Student: The target is SufU, an Fe-S cluster assembly sulfur transfer protein from Mesoaciditogaceae: MRDFSDLYAEIIMDHQKHPRNFGTLPIFDKEVQMTNSSCGDQISLQVKFEDGKIKDIKFKGMGCAISMASASVMTELLKGTDVNEAKRISSEFIEMVTNGKAPVDDLKDAQVFSGVSKYPMRVKCATLAWHAVQKALSD

The starting nanobody is: DVQLVESGGGVVQPGGSLRLSCVASGYIYGIWFIGWYRQAPGKEREKVAHIESDGTTNYADSAKGRFTISRDESKNTVYLQMNSLRPEDTAAYYCRAFVFDRIKLYWGQGTLVTVSS

Predicted structure:
């Protein structure tokens, strides 16, 4: 696997500067609020389902740049996906960041966070949105 | 407010050696990678080498076998040892770092390397 450090930095910077799906939904099926008590990051996530898929997803939050960029990537990646696949992809992301597991191809742009596992204090920042979506997808 | 300060540039003859230094100061927590870019007159800025937080190095093809990047984390300093210098290595050499906690790229002001007889 080749080193793409410059490309990864550009992708993360773009998501931080231009967060996708930032805001609220007029109609939603699930709303999840989650706080990382260690660093005070907060996320509010709203999800609309249709035909077993994530039809629409929006987030708002207060936190560090890492949590904002990660939420942006998560919503862009999972919007339009099957709910079961979204659960699996979210688990893969959490394993990659928490335990240093090599990223699977389905993570696409989310694999830019693979280096976070080297910074344990930032793992919770990077995974907050992904834990929130797992909660939203669990009944 | 990360600052990168380069030093060690100068004038050398073909075949000579130089060692460049880049000292990082200010808020340096969480540097993911740091390295060297160069820009020759009339050319686009290009990567020379970088080193990641875990010590993994990456070299441009033009640098392999002649240049060595190294890092002294206790001094927040990155070095570029340049051997077997050629006239085409003449350029301004810039230190560049990506700081993860800020999600931001920082550049130094550059140090000039001239290789000529």
């Amino acid at each position: 696997m080749r080193d793409f450090s410059d490309l990864y930095a550009e992708i993360i910077m773009d998501h931080q500067k231009h967060p996708r799906n930032f805001g609220t939904l007029p109609i939603f099926d699930k709303e999840v609020q989650m706080t990382n008590s260690s660093c005070g990051d907060q996320i509010s996530l709203q999800v609309k389902f249709e035909d077993g898929k994530i039809k629409d997803i929006k987030f708002k939050g207060m936190g560090c740049a890492i949590s904002m960029a990660s939420a942006s990537v998560m919503t862009e990646l999972l919007k339009g996906t099957d709910v079961n696949e979204a659960k699996r992809i979210s688990s893969e992301f959490i394993e990659m960041v928490t335990n240093g597991k090599a990223p699977v191809d389905d993570l696409k742009d989310a694999q830019v966070f693979s280096g976070v596992s080297k910074y344990p204090m930032r793992v919770k920042c990077a995974t907050l949105a992904w834990h929130a979506v797992q909660k939203a997808l669990s009944d | 407010d990360v600052q990168l300060v380069e030093s060690g540039g100068g004038v050398v003859q073909p075949g000579g050696s130089l060692r460049l230094s880049c000292v990082a100061s200010g808020y340096i927590y969480g540097i993911w990678f740091i390295g060297w870019y160069r820009q020759a007159p009339g050319k686009e800025r290009e990567k020379v080498a970088h080193i990641e937080s875990d010590g993994t190095t990456n070299y441009a093809d033009s640098a392999k076998g002649r240049f060595t990047i190294s890092r002294d984390e206790s001094k927040n300093t990155v070095y570029l040892q340049m051997n077997s210098l050629r006239p085409e290595d003449t350029a301004a050499y810039y230190c560049r770092a990506f700081v993860f906690d800020r999600i931001k790229l920082y550049w130094g002001q550059g140090t000039l390397v001239t290789v000529s007889s």

Tutor: All the structures and outcomes we discuss are model predictions, and none is an experimental measurement.

Student: Suppose someone swaps in I31M and I103V, numbering sequentially along the chain. Is that an upgrade for binding?

Tutor: No, a predicted downgrade. In the starting design, the backbone of CDR1's Ile31 hydrogen-bonds to target Tyr119, while CDR3's Ile103 nestles against target Ile12, Met13, Gln16, Ala65 and Ile66. The mutant has no reliable pose, and this pair alone can't show which change is responsible.

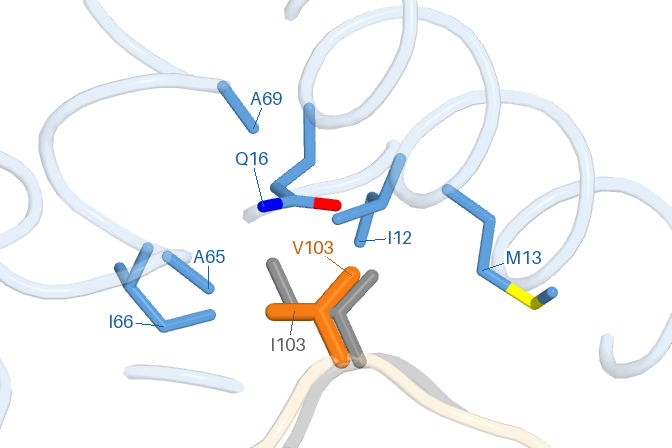
I103V near target Ile12, Met13, Gln16, Ala65 and Ile66, with the old side chain gray, the new one orange and the target's residues blue. Here and below, any dashes link polar atoms that lie close in one sampled model; the discussion ignores those that don't recur across predictions.

Student: Tell me whether R96V affects binding.

Tutor: It seems to: predicted binding weakens sharply. Arg96 in CDR3 forms a salt bridge with target Asp6. Valine is short and uncharged, and the model can no longer place the binder with confidence, suggesting that this charge pair is an anchor.

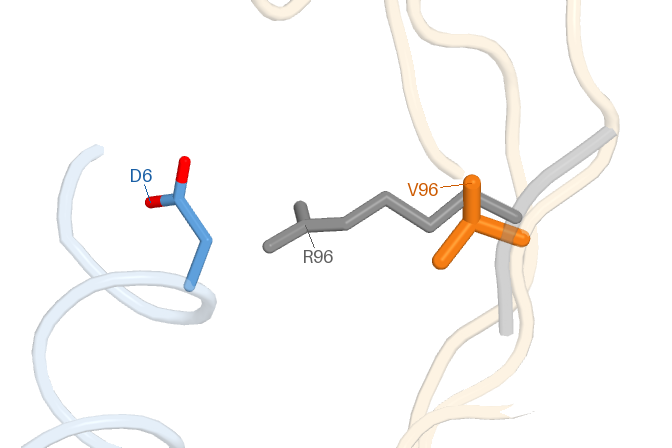
R96V beside target Asp6.

Student: Can a mutant with W32L and L105S out-bind the starting design?

Tutor: No, it is predicted to fall short. Trp32 in CDR1 lies against target Ile12, Gly115 and Tyr119, and Leu105 in CDR3 against target Met13. Both replacements remove hydrophobic surface, a possible reason why no dependable pose emerges.

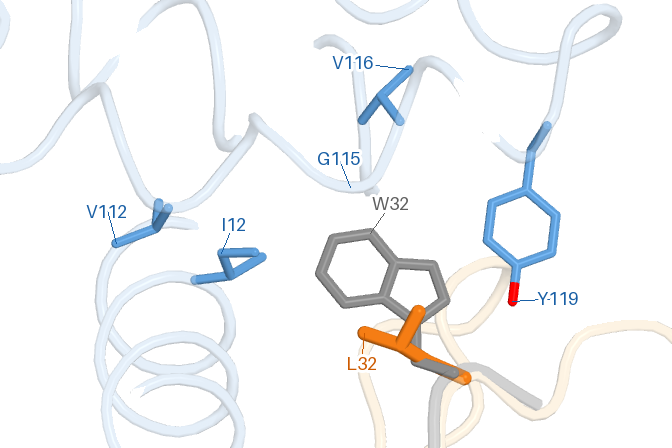
W32L near target Ile12, Val112, Gly115, Val116 and Tyr119.

Student: Would Y29F with N58S be an upgrade?

Tutor: No, a computed downgrade. Tyr29 in CDR1 only grazes target Met121, and Asn58 in CDR2 only grazes target Asp3. The mutant's pose is uncertain, and such light contacts don't explain why.

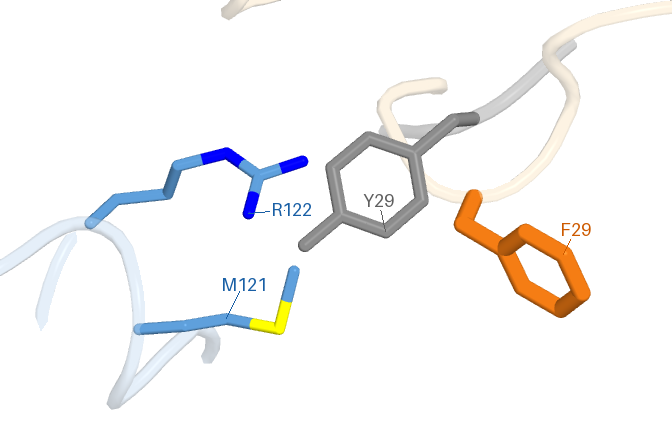
Y29F near target Met121 and Arg122.

Student: Does N58Y affect binding?

Tutor: It seems to: modelled binding improves. Tyrosine packs against target Asp3, which asparagine hardly reaches, so its broad ring probably adds useful contact. The binder's Glu52 also no longer sits close to that like-charged aspartate, though its Phe33 loses packing on target Asp6. This mutant becomes the working design.

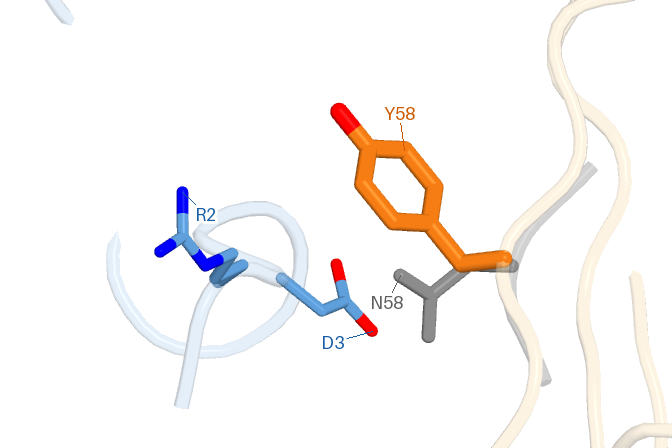
N58Y beside target Arg2 and Asp3.

Student: Can W32L by itself out-bind the working design?

Tutor: No, the prediction has it falling short. Tryptophan spans target Ile12, Gly115, Val116 and Tyr119, whereas leucine keeps only Gly115. The binder's Tyr29 picks up Tyr119, but its Asp54 loses both packing and a salt bridge with target Lys118. In this setting, the large ring seems to help seat the neighboring loops.

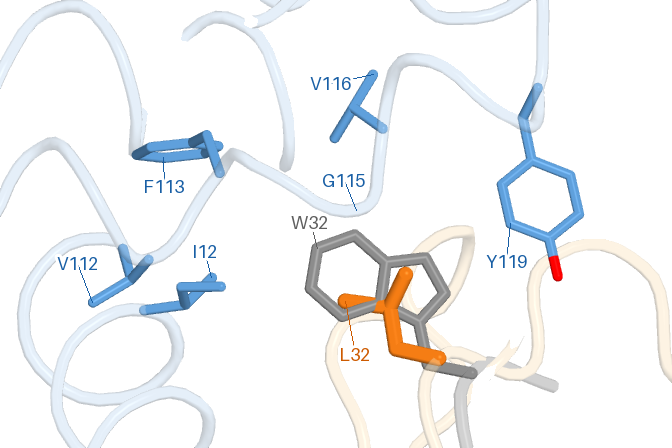
W32L among target Ile12, Val112, Phe113, Gly115, Val116 and Tyr119.

Student: Suppose I103V and L105S go in together. An upgrade?

Tutor: No, a predicted downgrade. Val103 retains isoleucine's partners, but Ser105 merely brushes target Met13, where leucine packs. The binder gains packing from Tyr37 to target Asp6 and from Asp101 to target Arg122, apparently without making up the loss.

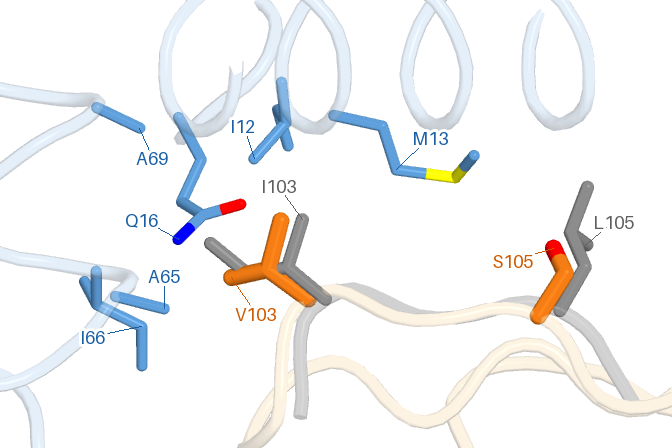
I103V and L105S near target Ile12, Met13, Gln16, Ala65, Ile66 and Ala69.

Student: Tell me whether G30I with W32I affects binding.

Tutor: It seems to: computed binding weakens. Ile30 packs against target Tyr119 and Arg122, where glycine only skims Tyr119, but Ile32 holds none of tryptophan's contacts steadily. The binder also loses Ile31's backbone hydrogen bond and Asp54's hold on target Lys118. Either change could be disturbing CDR1.

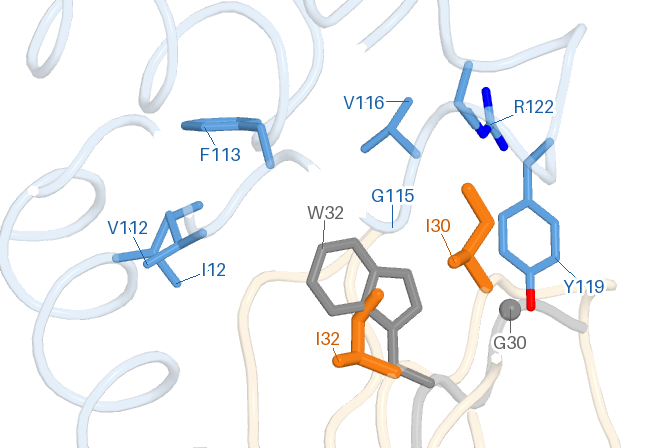
G30I and W32I near target Ile12, Gly115, Val116, Tyr119 and Arg122.

Student: Can I103V alone out-bind the working design?

Tutor: No, it ties in the prediction. Valine, one carbon smaller, reaches the same mostly hydrophobic target patch. Elsewhere, the binder's Tyr27 gains a hydrogen bond to target Arg122, while its Trp32 slips off target Tyr119. Ile103 stays, but this tolerance casts suspicion on I31M in the first mutant.

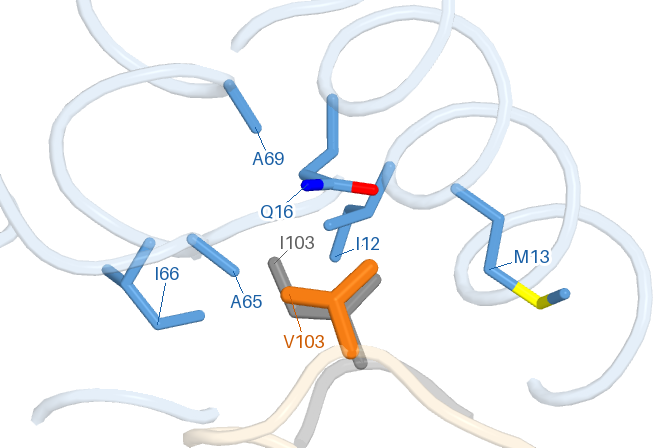
I103V against target Ile12, Met13, Gln16, Ala65, Ile66 and Ala69.

Student: Would L105S alone be an upgrade?

Tutor: No, a modelled downgrade. Small, polar serine gives up most of leucine's contact with the greasy side chain of target Met13. The binder's Glu52 also loses a hydrogen bond to target Ser5, though its Tyr37 gains packing on target Asp6. L105S could therefore account for the decline when paired with I103V.

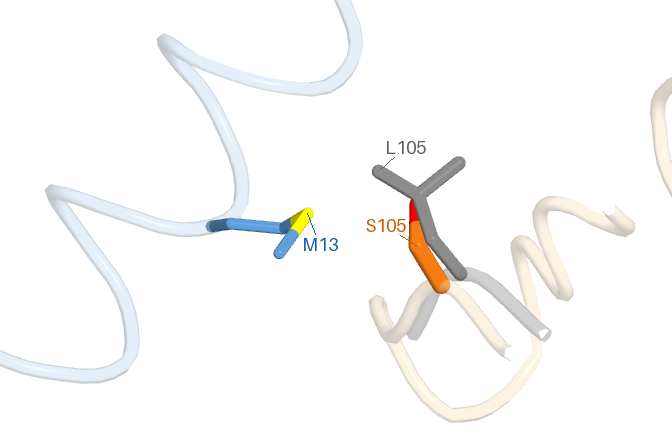
L105S beside target Met13.

Student: Does F100S affect binding?

Tutor: It seems to: predicted binding drops steeply. Phe100 in CDR3 rests on target Ile66 and Val116, and with serine there is no trustworthy pose. That nonpolar patch probably needs a substantial hydrophobic side chain to cover it.

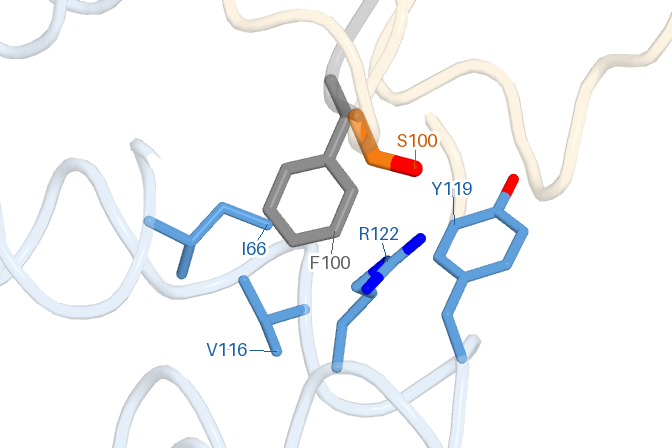
F100S near target Ile66, Val116, Tyr119 and Arg122.

Student: Can S53K with I103R out-bind the working design?

Tutor: No, it is predicted to fall far short, and its placement is unreliable. Ser53 in CDR2 lightly touches target Lys118 and Tyr119, so lysine there could meet a like charge. Arginine at 103 would push a long, charged group into isoleucine's hydrophobic patch. Either could do the damage.

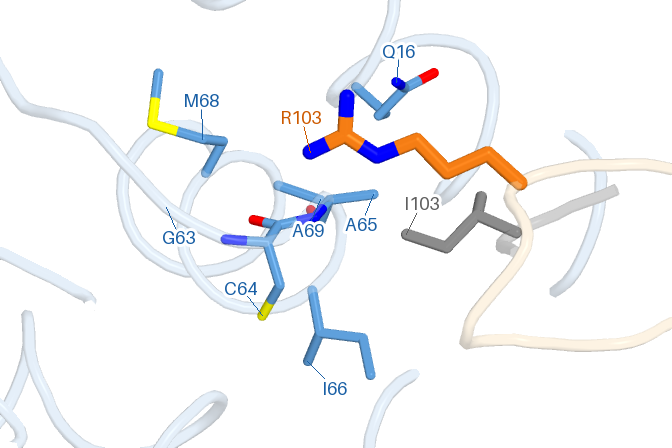
I103R, laid onto the earlier design's pose, near target Gln16, Ala65, Ile66, Met68 and Ala69.

Student: Suppose someone combines I31W and L105S. Is that an upgrade?

Tutor: Yes, a predicted upgrade, and both changes enter the working design. Since L105S alone does worse on the same background, the gain points to Trp31, but the contacts don't explain it. Trp31 only grazes target Tyr119, losing Ile31's backbone hydrogen bond, and Ser105 hardly meets target Met13. The binder's framework Lys47 takes over from its Glu52 in hydrogen-bonding to target Ser5.

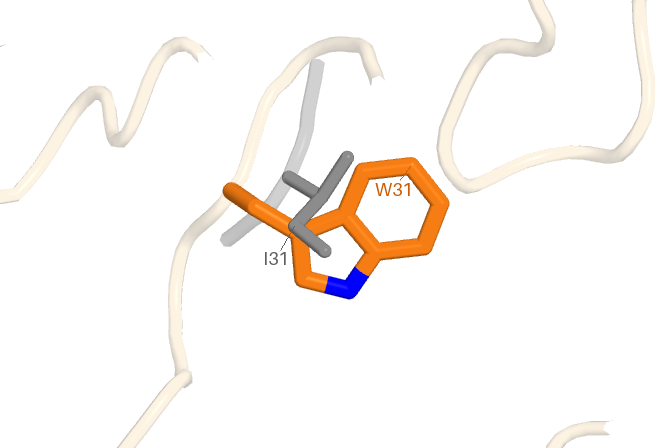
I31W, with no target residue close enough to be drawn.

Student: Tell me whether Y58E affects binding.

Tutor: It seems to: computed binding weakens greatly, and no convincing pose remains. Glutamate removes the ring lying against target Asp3 and brings a negative charge toward that aspartate. Lost packing and repulsion probably both contribute.

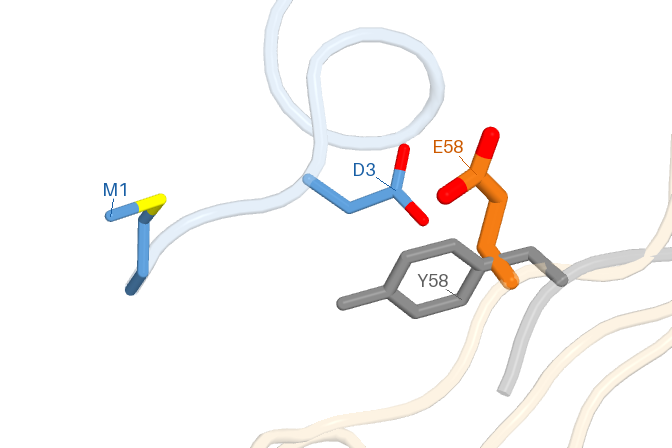
Y58E near target Met1 and Asp3.

Student: Can W32L with F100I out-bind the working design?

Tutor: Yes, in the prediction it can, so both are kept. Leu32 holds target Gly115 but drops Ile12, and Ile100 holds target Phe113 and Val116 but drops Ile66. The binder's Tyr29 now packs against target Tyr119 and Arg122 and hydrogen-bonds to the backbone of target Met121. That may outweigh the binder's lost links from Glu52 to target Lys118 and from Ser53 to Tyr119. W32L alone does worse on an earlier background and F100I is never tested alone, so neither can take the credit.

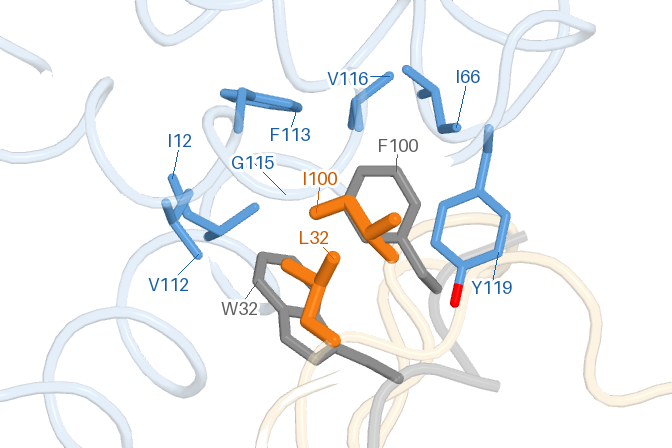
W32L and F100I among target Ile12, Ile66, Phe113, Gly115, Val116 and Tyr119.

Student: Which design is best overall?

Tutor: That last mutant, carrying I31W, W32L, N58Y, F100I and L105S. It is predicted to bind far better than the start, with moderate confidence in its interface: DVQLVESGGGVVQPGGSLRLSCVASGYIYGWLFIGWYRQAPGKEREKVAHIESDGTTYYADSAKGRFTISRDESKNTVYLQMNSLRPEDTAAYYCRAFVIDRIKSYWGQGTLVTVSS

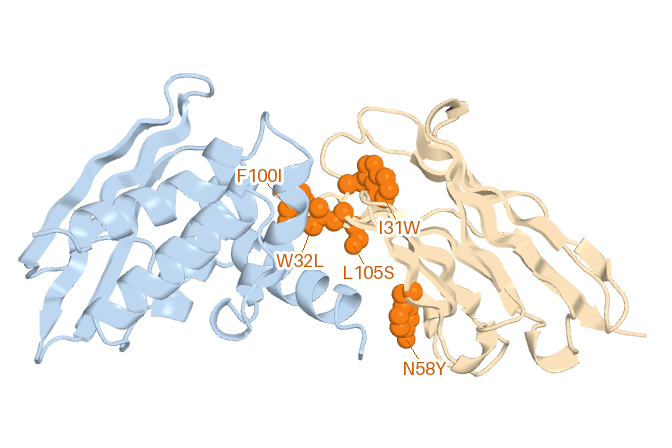
The final complex, with the target pale blue, the binder pale orange and the side chains that differ from the start as orange spheres.

Student: What does this target want from a binder?

Tutor: The predictions favor positive charge facing its acidic residues: the final binder's Arg96 pairs with target Asp6 and Glu10, and its Lys47 with target Asp3 and Asp6. They also favor tyrosine at binder position 58, against Asp3.

Across the target's helices, they favor hydrophobic CDR3 side chains: Phe98 on Ala9 and Met13, phenylalanine or isoleucine at 100 on Val116, and isoleucine or valine at 103 around Ile12 and Ile66. At the target's loop from Tyr119 to Arg122, the best design uses Tyr29 for packing, Trp31 for a backbone hydrogen bond and Asp101 for a salt bridge.

They argue against removing Arg96, putting an acid at 58 or placing serine at 100, and less certainly against a charge at 103. Smaller side chains at 32 and 105 do worse alone yet appear in the best design, so judge them together with the changes around them.